# Mutating a minibinder against a Chitinophagaceae response regulator

The starting design is a 77-residue minibinder that lays a four-stranded sheet against helices and loops of its target, a response regulator from Chitinophagaceae.

Target: MLKYKKIVLVDDDADDRQIFDEILREIDPEAEVVNAENGLEMVAMLDKMPDDQLPDMIILDQNMPKMTGKESLVFLKESPRYKSISTIVYSTYQVKDFYQECLELGAQDVVAKPDTIQAYREMIEQFLVAH

Starting design: QLVEVDIVKTKDFNLVYVASKYSSYLLILYHSGPKRSLEINGKKIEVESEEEAEEIVKKVIEEIEKEVEEKEEEEEQ

Structure prediction before any mutation:
Amino acid sequence: MLKYKKIVLVDDDADDRQIFDEILREIDPEAEVVNAENGLEMVAMLDKMPDDQLPDMIILDQNMPKMTGKESLVFLKESPRYKSISTIVYSTYQVKDFYQECLELGAQDVVAKPDTIQAYREMIEQFLVAH
Amino acid sequence: QLVEVDIVKTKDFNLVYVASKYSSYLLILYHSGPKRSLEINGKKIEVESEEEAEEIVKKVIEEIEKEVEEKEEEEEQ
């Protein structure tokens, strides 16, 4: 089963969001998954949540309009209300400095963005499934 | 020629996204703590008051508007 009760996925690509939702529902139909299309939408959504309804995990795509994954990560980790939420960043283009910078900013991990359904499943099983 | 402005205001911070087809800025004003800071595209600036931060945000918007006018004029020639 998933080790998180509530997951927020922030990604502007509808196909990526659909693949993610389908895999998570196969693994744990009771887990709550909420989507946002960019960092500004994520912030507005989190602000409306009561403290006891905040997510356990936020997954950030680096490449998003308006507010990137890294910008969103900085915002989350500098906010007392959100900094304890586990956060993963994924990116299609990673240089060593970006990976290290996101980890220093407080990301739990930085991973290559999956490009197949199987790669999405492997990422979810590695980072989100309790063993 | 339009300039897009999106604003998210909360108790602890305000976020302002300002963009045109030529450039964009994400500004974050942090309200918590003994000092105020304004972050512009990842670079932090200390500000002494909310009025100073608002003035800087206004200048960023004006710079983008001026950029749009200049580049649109060049395309017409």

The binder's Val8, Phe13, Leu15, Tyr17 and Leu26 cover a hydrophobic patch formed by target Leu40, Val43, Ala44, Met67 and Phe75. Around it, binder Glu4 and Asp6 form salt bridges with target Lys66, while binder Tyr30, Glu39 and Lys44 gather near target Glu78.

All structures and binding changes here are computed, and none has been checked by measurement. Each round mutates the template, meaning the best design so far.

## Round 1: Tyr30Phe

The Tyr30Phe variant shows essentially unchanged predicted binding. Removing the hydroxyl on strand 3 trades a hydrogen bond to target Glu78 for packing against the same residue, so that bond appears dispensable. The template keeps Tyr30.

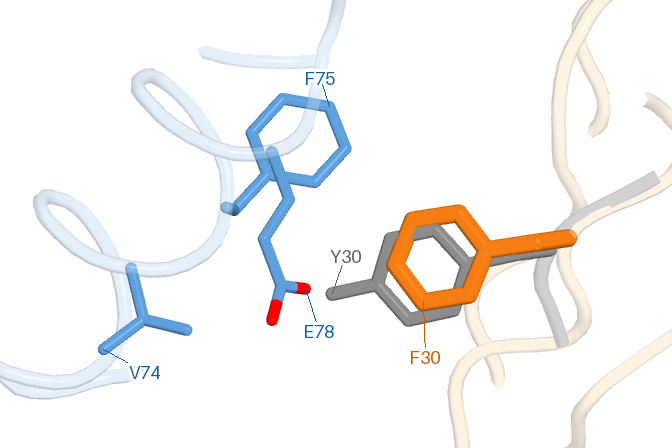
Tyr30Phe, with the old side chain in gray, the new one in orange, and target Val74, Phe75 and Glu78 in blue. These views use one predicted model apiece and draw its polar contacts as dashes; a bond that most other predictions lack is treated as absent in the text.

## Round 2: Val8Ile

Next to the template, the Val8Ile variant is predicted to bind better. On strand 1, valine touches target Leu40 and Ala44, and isoleucine reaches Val43 as well. The extra carbon probably fills hydrophobic space while preserving the beta-branching that suits a strand. Elsewhere, binder Asp6 picks up target Leu40, and binder Tyr30 loses its hydrogen bond. This becomes the template.

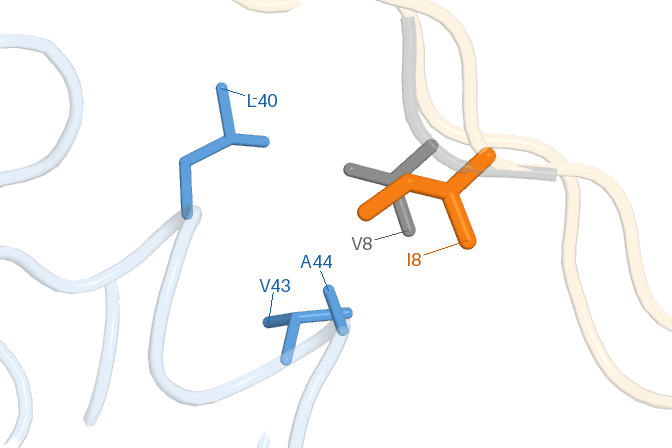
Val8Ile beside target Leu40, Val43 and Ala44.

## Round 3: Glu4Pro, Ile8Val, Tyr17Ile, Glu39Gln

With Glu4Pro, Ile8Val, Tyr17Ile and Glu39Gln, predicted affinity falls sharply. The variant cannot be placed reliably on the target, so its contacts are unknown. Proline removes a salt-bridge partner for target Lys66 and may distort strand 1, the Tyr17 ring that rests on that lysine is gone, and round 2 is undone. Any of these could contribute, and none of the mutations is kept.

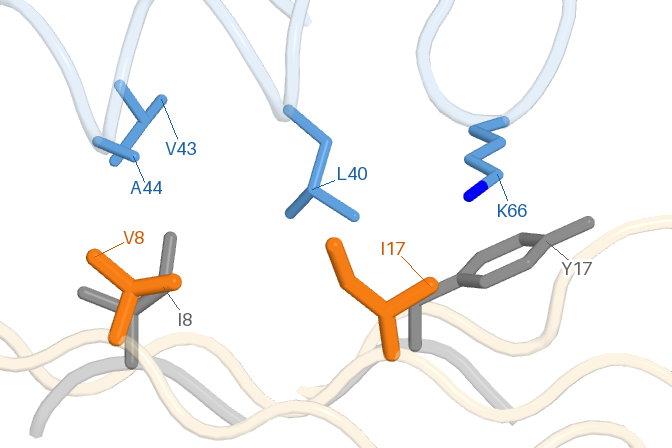
Ile8Val and Tyr17Ile laid onto the template's pose, with target Leu40, Val43, Ala44 and Lys66.

## Round 4: Phe13Met, Tyr17Ile, Ser32Arg, Glu39His

The variant carrying Phe13Met, Tyr17Ile, Ser32Arg and Glu39His shows reduced predicted binding. Binder Met13 keeps target Phe75 but swaps Val43 for Glu78, and position 17 moves from target Lys66 to Leu40. Binder His39 lies against target Val74 and Glu78, while the new arginine finds no lasting partner.

The whole binder shifts, gaining contacts around target Phe75 and Pro80 but losing both salt bridges to Lys66. That looks like a poor trade, though no single mutation can be blamed. The template stands.

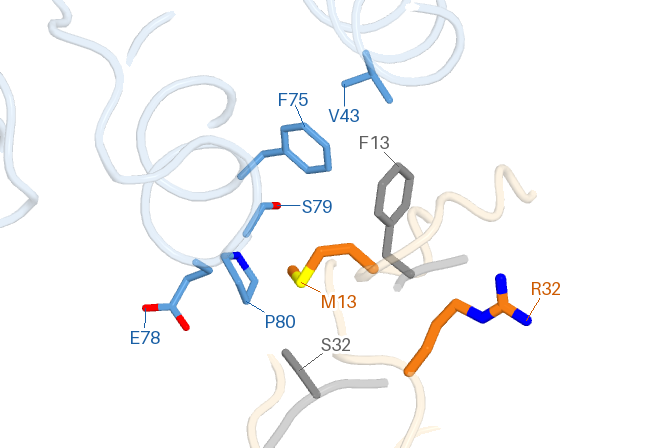
Phe13Met and Ser32Arg with target Val43, Phe75, Glu78, Ser79 and Pro80.

## Round 5: Tyr17Glu

Compared with the template, Tyr17Glu is predicted to bind far worse. The tyrosine on strand 2 rests against target Lys66, and although glutamate could in principle pair with lysine, no dependable bound structure emerges. The site probably needs a broad ring more than another negative charge near binder Glu4 and Asp6. Tyr17 stays.

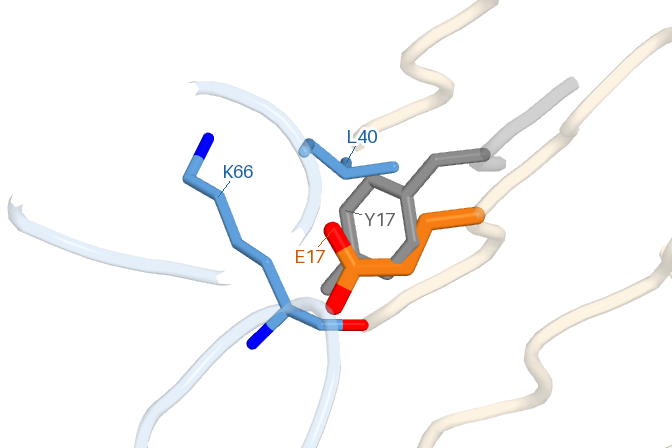
Tyr17Glu beside target Leu40 and Lys66.

## Round 6: Tyr30Phe, His31Arg

Tyr30Phe and His31Arg go in together, and predicted affinity rises. Where the tyrosine touches only target Glu78, phenylalanine also meets Phe75, plausibly extending the hydrophobic interface. Position 31 makes no consistent contact before or after. Tyr30Phe alone was neutral on the starting design, so the gain may depend on binder Arg31, the Ile8 background or their combination. Both mutations are carried forward.

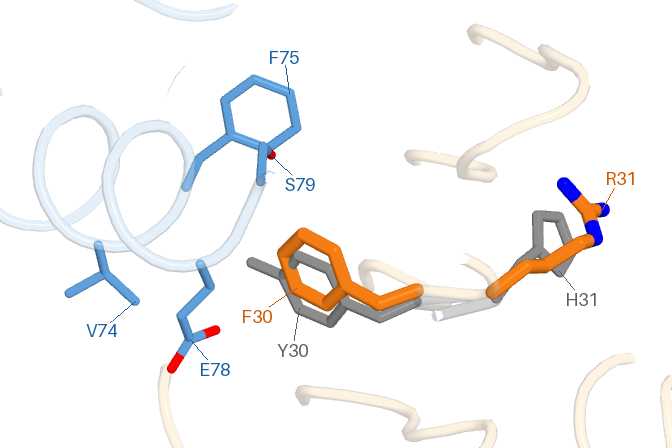
Tyr30Phe and His31Arg with target Val74, Phe75, Glu78 and Ser79.

## Round 7: Glu39Tyr

The Glu39Tyr variant shows improved predicted binding. The old glutamate on strand 4 puts a negative charge close to target Glu78. Tyrosine instead lies against target Val74 and Glu78 and hydrogen-bonds to the latter. Replacing repulsion with packing seems to outweigh the losses: binder Lys44 gives up its salt bridge to target Glu78, and binder Thr10 and Ser32 leave target Asp47 and Pro80, respectively. Tyr39 joins the template.

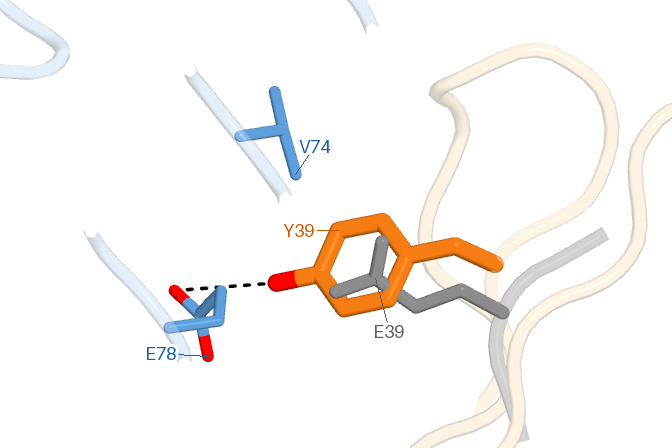
Glu39Tyr beside target Val74 and Glu78.

## Round 8: Leu15Asp

Next to the template, Leu15Asp is expected to bind far worse. This strand 2 leucine nestles among target Leu40, Val43 and Met67. Aspartate would bury a charge in that greasy patch, a likely reason the variant has no credible placement. Leu15 is retained.

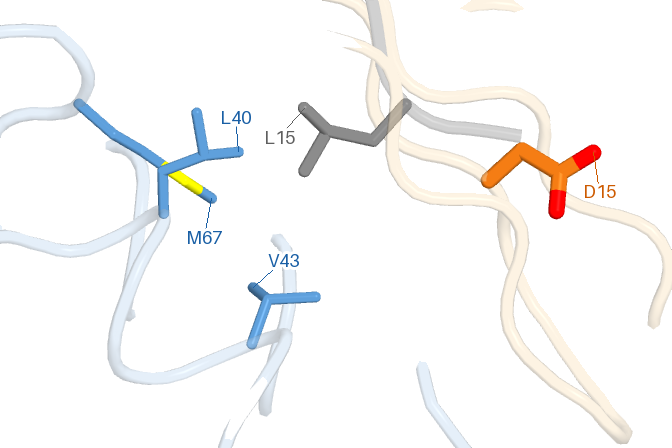
Leu15Asp with target Leu40, Val43 and Met67.

## Round 9: Lys9Glu

With Lys9Glu, predicted affinity holds steady. Neither side chain engages the target, as expected if the strand's alternation points position 9 away from the face bearing binder Ile8. Binder Ser32 regains target Pro80 without evident benefit, and the template is unchanged.

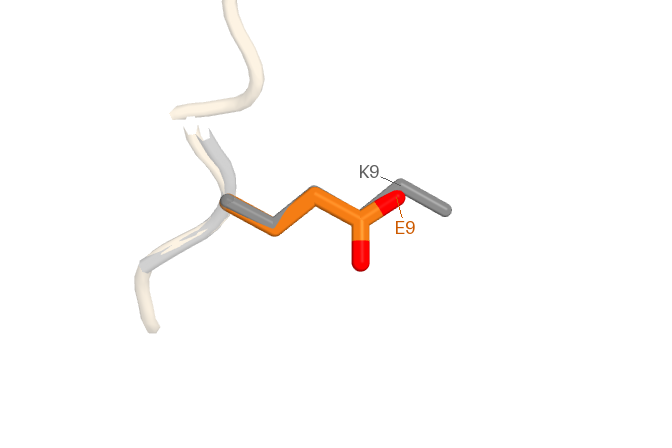
Lys9Glu, with no target residue close enough to draw.

## Round 10: Glu4Gln, Leu26Asp, Phe30His, Asn41Glu

The variant combining Glu4Gln, Leu26Asp, Phe30His and Asn41Glu shows greatly reduced predicted binding. Its position on the target is uncertain, so only the old contacts offer clues. Binder Leu26 sits on target Met67 and Glu71, and binder Asn41 grazes that same glutamate, so acids at both positions could be repelled. The other mutations remove a charge facing target Lys66 and put a more polar ring by Phe75. The effects cannot be separated, and the set is dropped.

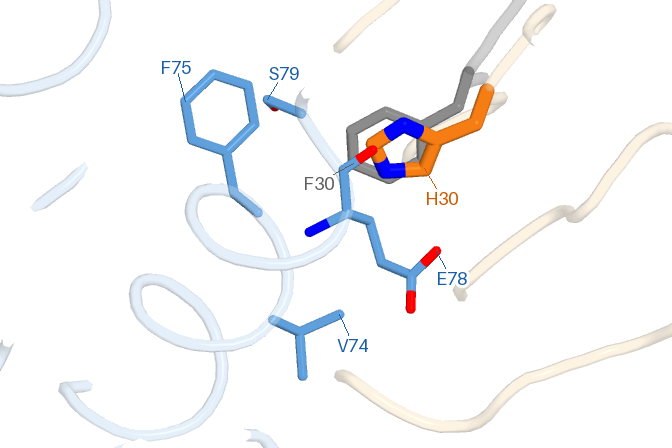
Phe30His with target Val74, Phe75, Glu78 and Ser79.

## Round 11: Leu2Lys, Lys11Pro, Ala19Thr, Gly33Pro

Against the template, the variant with Leu2Lys, Lys11Pro, Ala19Thr and Gly33Pro is predicted to bind worse. None of these positions holds a target contact in either design, so contacts do not explain the result. The loop prolines might strain the backbone. The template stays.

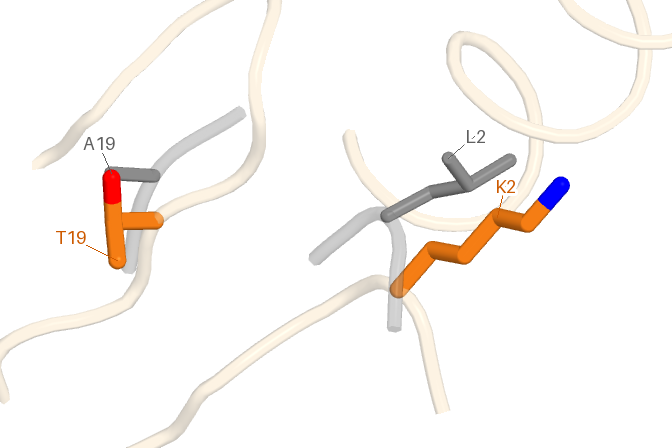
Leu2Lys and Ala19Thr, with no target residue within drawing range.

## Round 12: Lys21Arg

After Lys21Arg, modelled affinity is about the same. The swap preserves a positive charge at a loop position that has no regular contact with the target. It is not adopted.

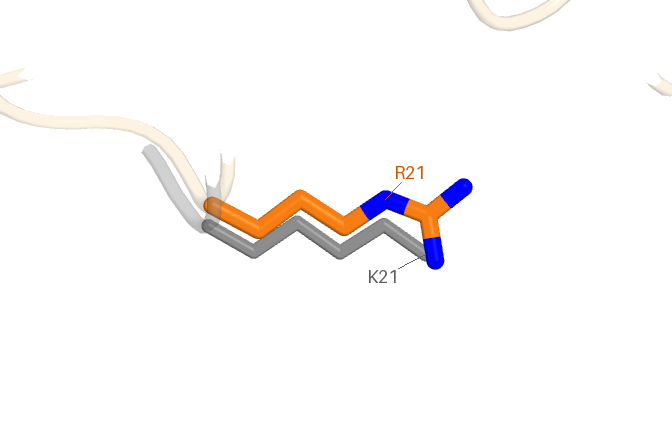
Lys21Arg, with no target residue near enough to show.

## Round 13: Ile8Leu, Phe13Tyr, Tyr17Phe, Leu26Asn

The variant with Ile8Leu, Phe13Tyr, Tyr17Phe and Leu26Asn shows weaker predicted binding. The first three positions keep their partners. Binder Asn26 still touches target Met67 and adds hydrogen bonds to target Glu71 and the Lys66 backbone, so the contacts alone do not account for the decline. Those bonds may not repay the cost of stripping water from asparagine, or the conservative swaps may fit less snugly. None is kept.

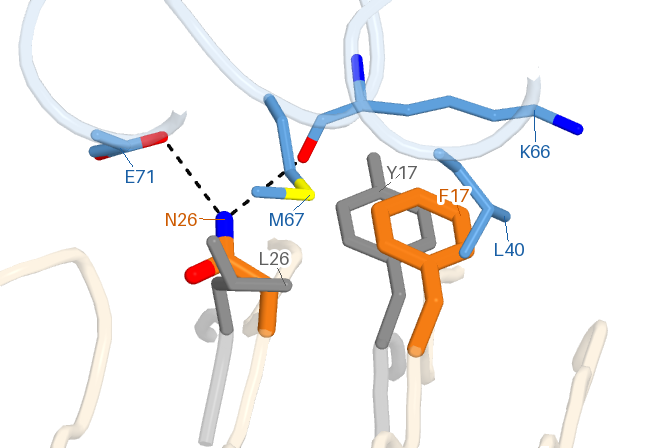
Leu26Asn and Tyr17Phe with target Leu40, Lys66, Met67 and Glu71.

## Round 14: Ser32Glu

The Ser32Glu variant is predicted to bind about as well as the template. The longer side chain on strand 3 reaches target Pro80, but this peripheral contact appears to add little. The template keeps serine.

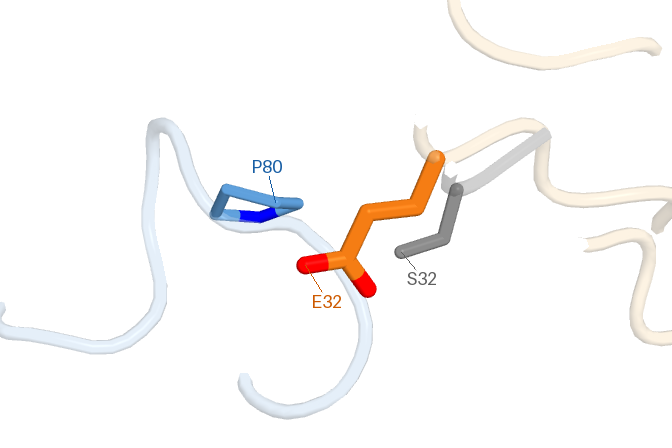
Ser32Glu beside target Pro80.

## Round 15: Glu63Lys

Glu63Lys leaves predicted affinity roughly level. The position lies on the binder's helix and engages the target with neither charge, which probably explains the tolerance. The template is unchanged.

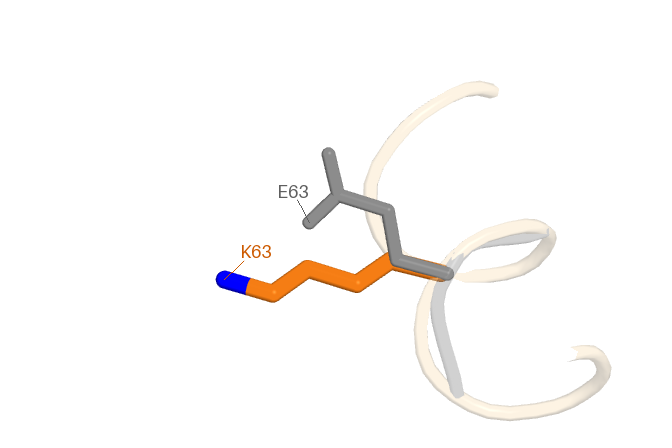
Glu63Lys, with no target residue close enough to draw.

## Round 16: Leu15Trp

The Leu15Trp variant shows reduced predicted binding. Tryptophan keeps target Leu40, Val43 and Met67 and adds Phe75. Meanwhile, target Leu40 gains contact with binder Ile8 and loses it with binder Tyr17. The bulky ring may crowd its neighbours, so touching more residues need not mean fitting better. Leu15 stays.

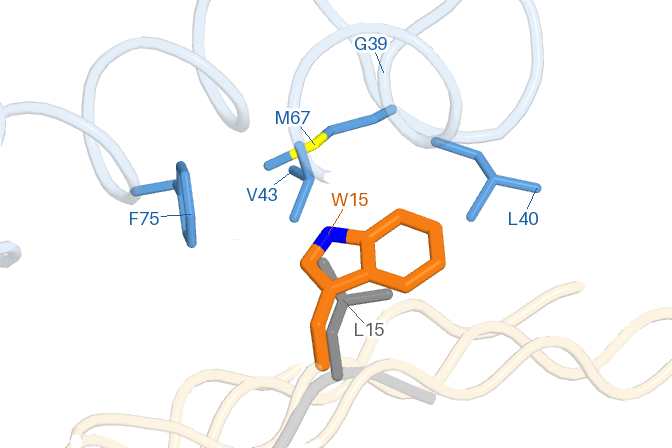
Leu15Trp with target Gly39, Leu40, Val43, Met67 and Phe75.

## Round 17: Lys9Glu, Ile28Val, Ser32Glu, Tyr39Phe

Next to the template, the variant with Lys9Glu, Ile28Val, Ser32Glu and Tyr39Phe is predicted to bind better. Binder Val28 meets target Phe75 just as isoleucine does, and binder Phe39 stays on target Val74 and Glu78 without the hydrogen bond. Binder Glu32 reaches target Pro80, while position 9 remains out of contact.

Lys9Glu and Ser32Glu were each neutral alone, which suggests a subtler fit at position 28 or 39, or a combined effect. The contacts do not settle which. All four mutations are kept.

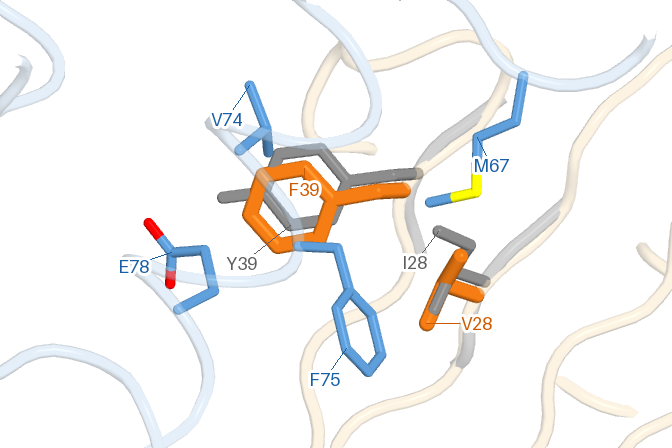
Tyr39Phe and Ile28Val with target Met67, Val74, Phe75 and Glu78.

## The resulting design

The round 17 variant is the best overall, with far better predicted binding than the start. It carries Val8Ile, Lys9Glu, Ile28Val, Tyr30Phe, His31Arg, Ser32Glu and Glu39Phe.

Final design: QLVEVDIIETKDFNLVYVASKYSSYLLVLFREGPKRSLFINGKKIEVESEEEAEEIVKKVIEEIEKEVEEKEEEEEQ

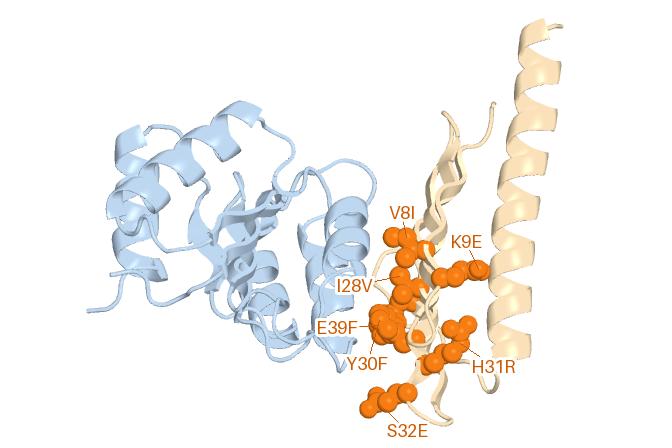
The final complex, with the target in pale blue, the binder in pale orange and side chains that differ from the start as orange spheres.

## What this target wants

The predictions favor a closely fitted hydrophobic sheet face. At its centre, binder Leu15 covers target Leu40, Val43 and Met67, flanked by binder Ile8, Phe13, Tyr17 and Leu26. Single mutations support isoleucine over valine at 8, leucine over aspartate or tryptophan at 15, and tyrosine over glutamate at 17. The case for binder Phe13 and Leu26, and for keeping acids at 4 and 6 opposite target Lys66, rests on contacts and combined mutations.

Along target Val74, Phe75 and Glu78, the predictions favor aromatic rings at binder positions 30 and 39, with a branched hydrophobic residue at 28. Hydrogen bonds to target Glu78 appear optional, and charge swaps away from the interface do little alone.

They argue against an acid facing target Glu78, acids within the hydrophobic face and excess bulk at position 15. More tentatively, they also disfavor polar residues at 26 and new prolines in strand 1 or the loops.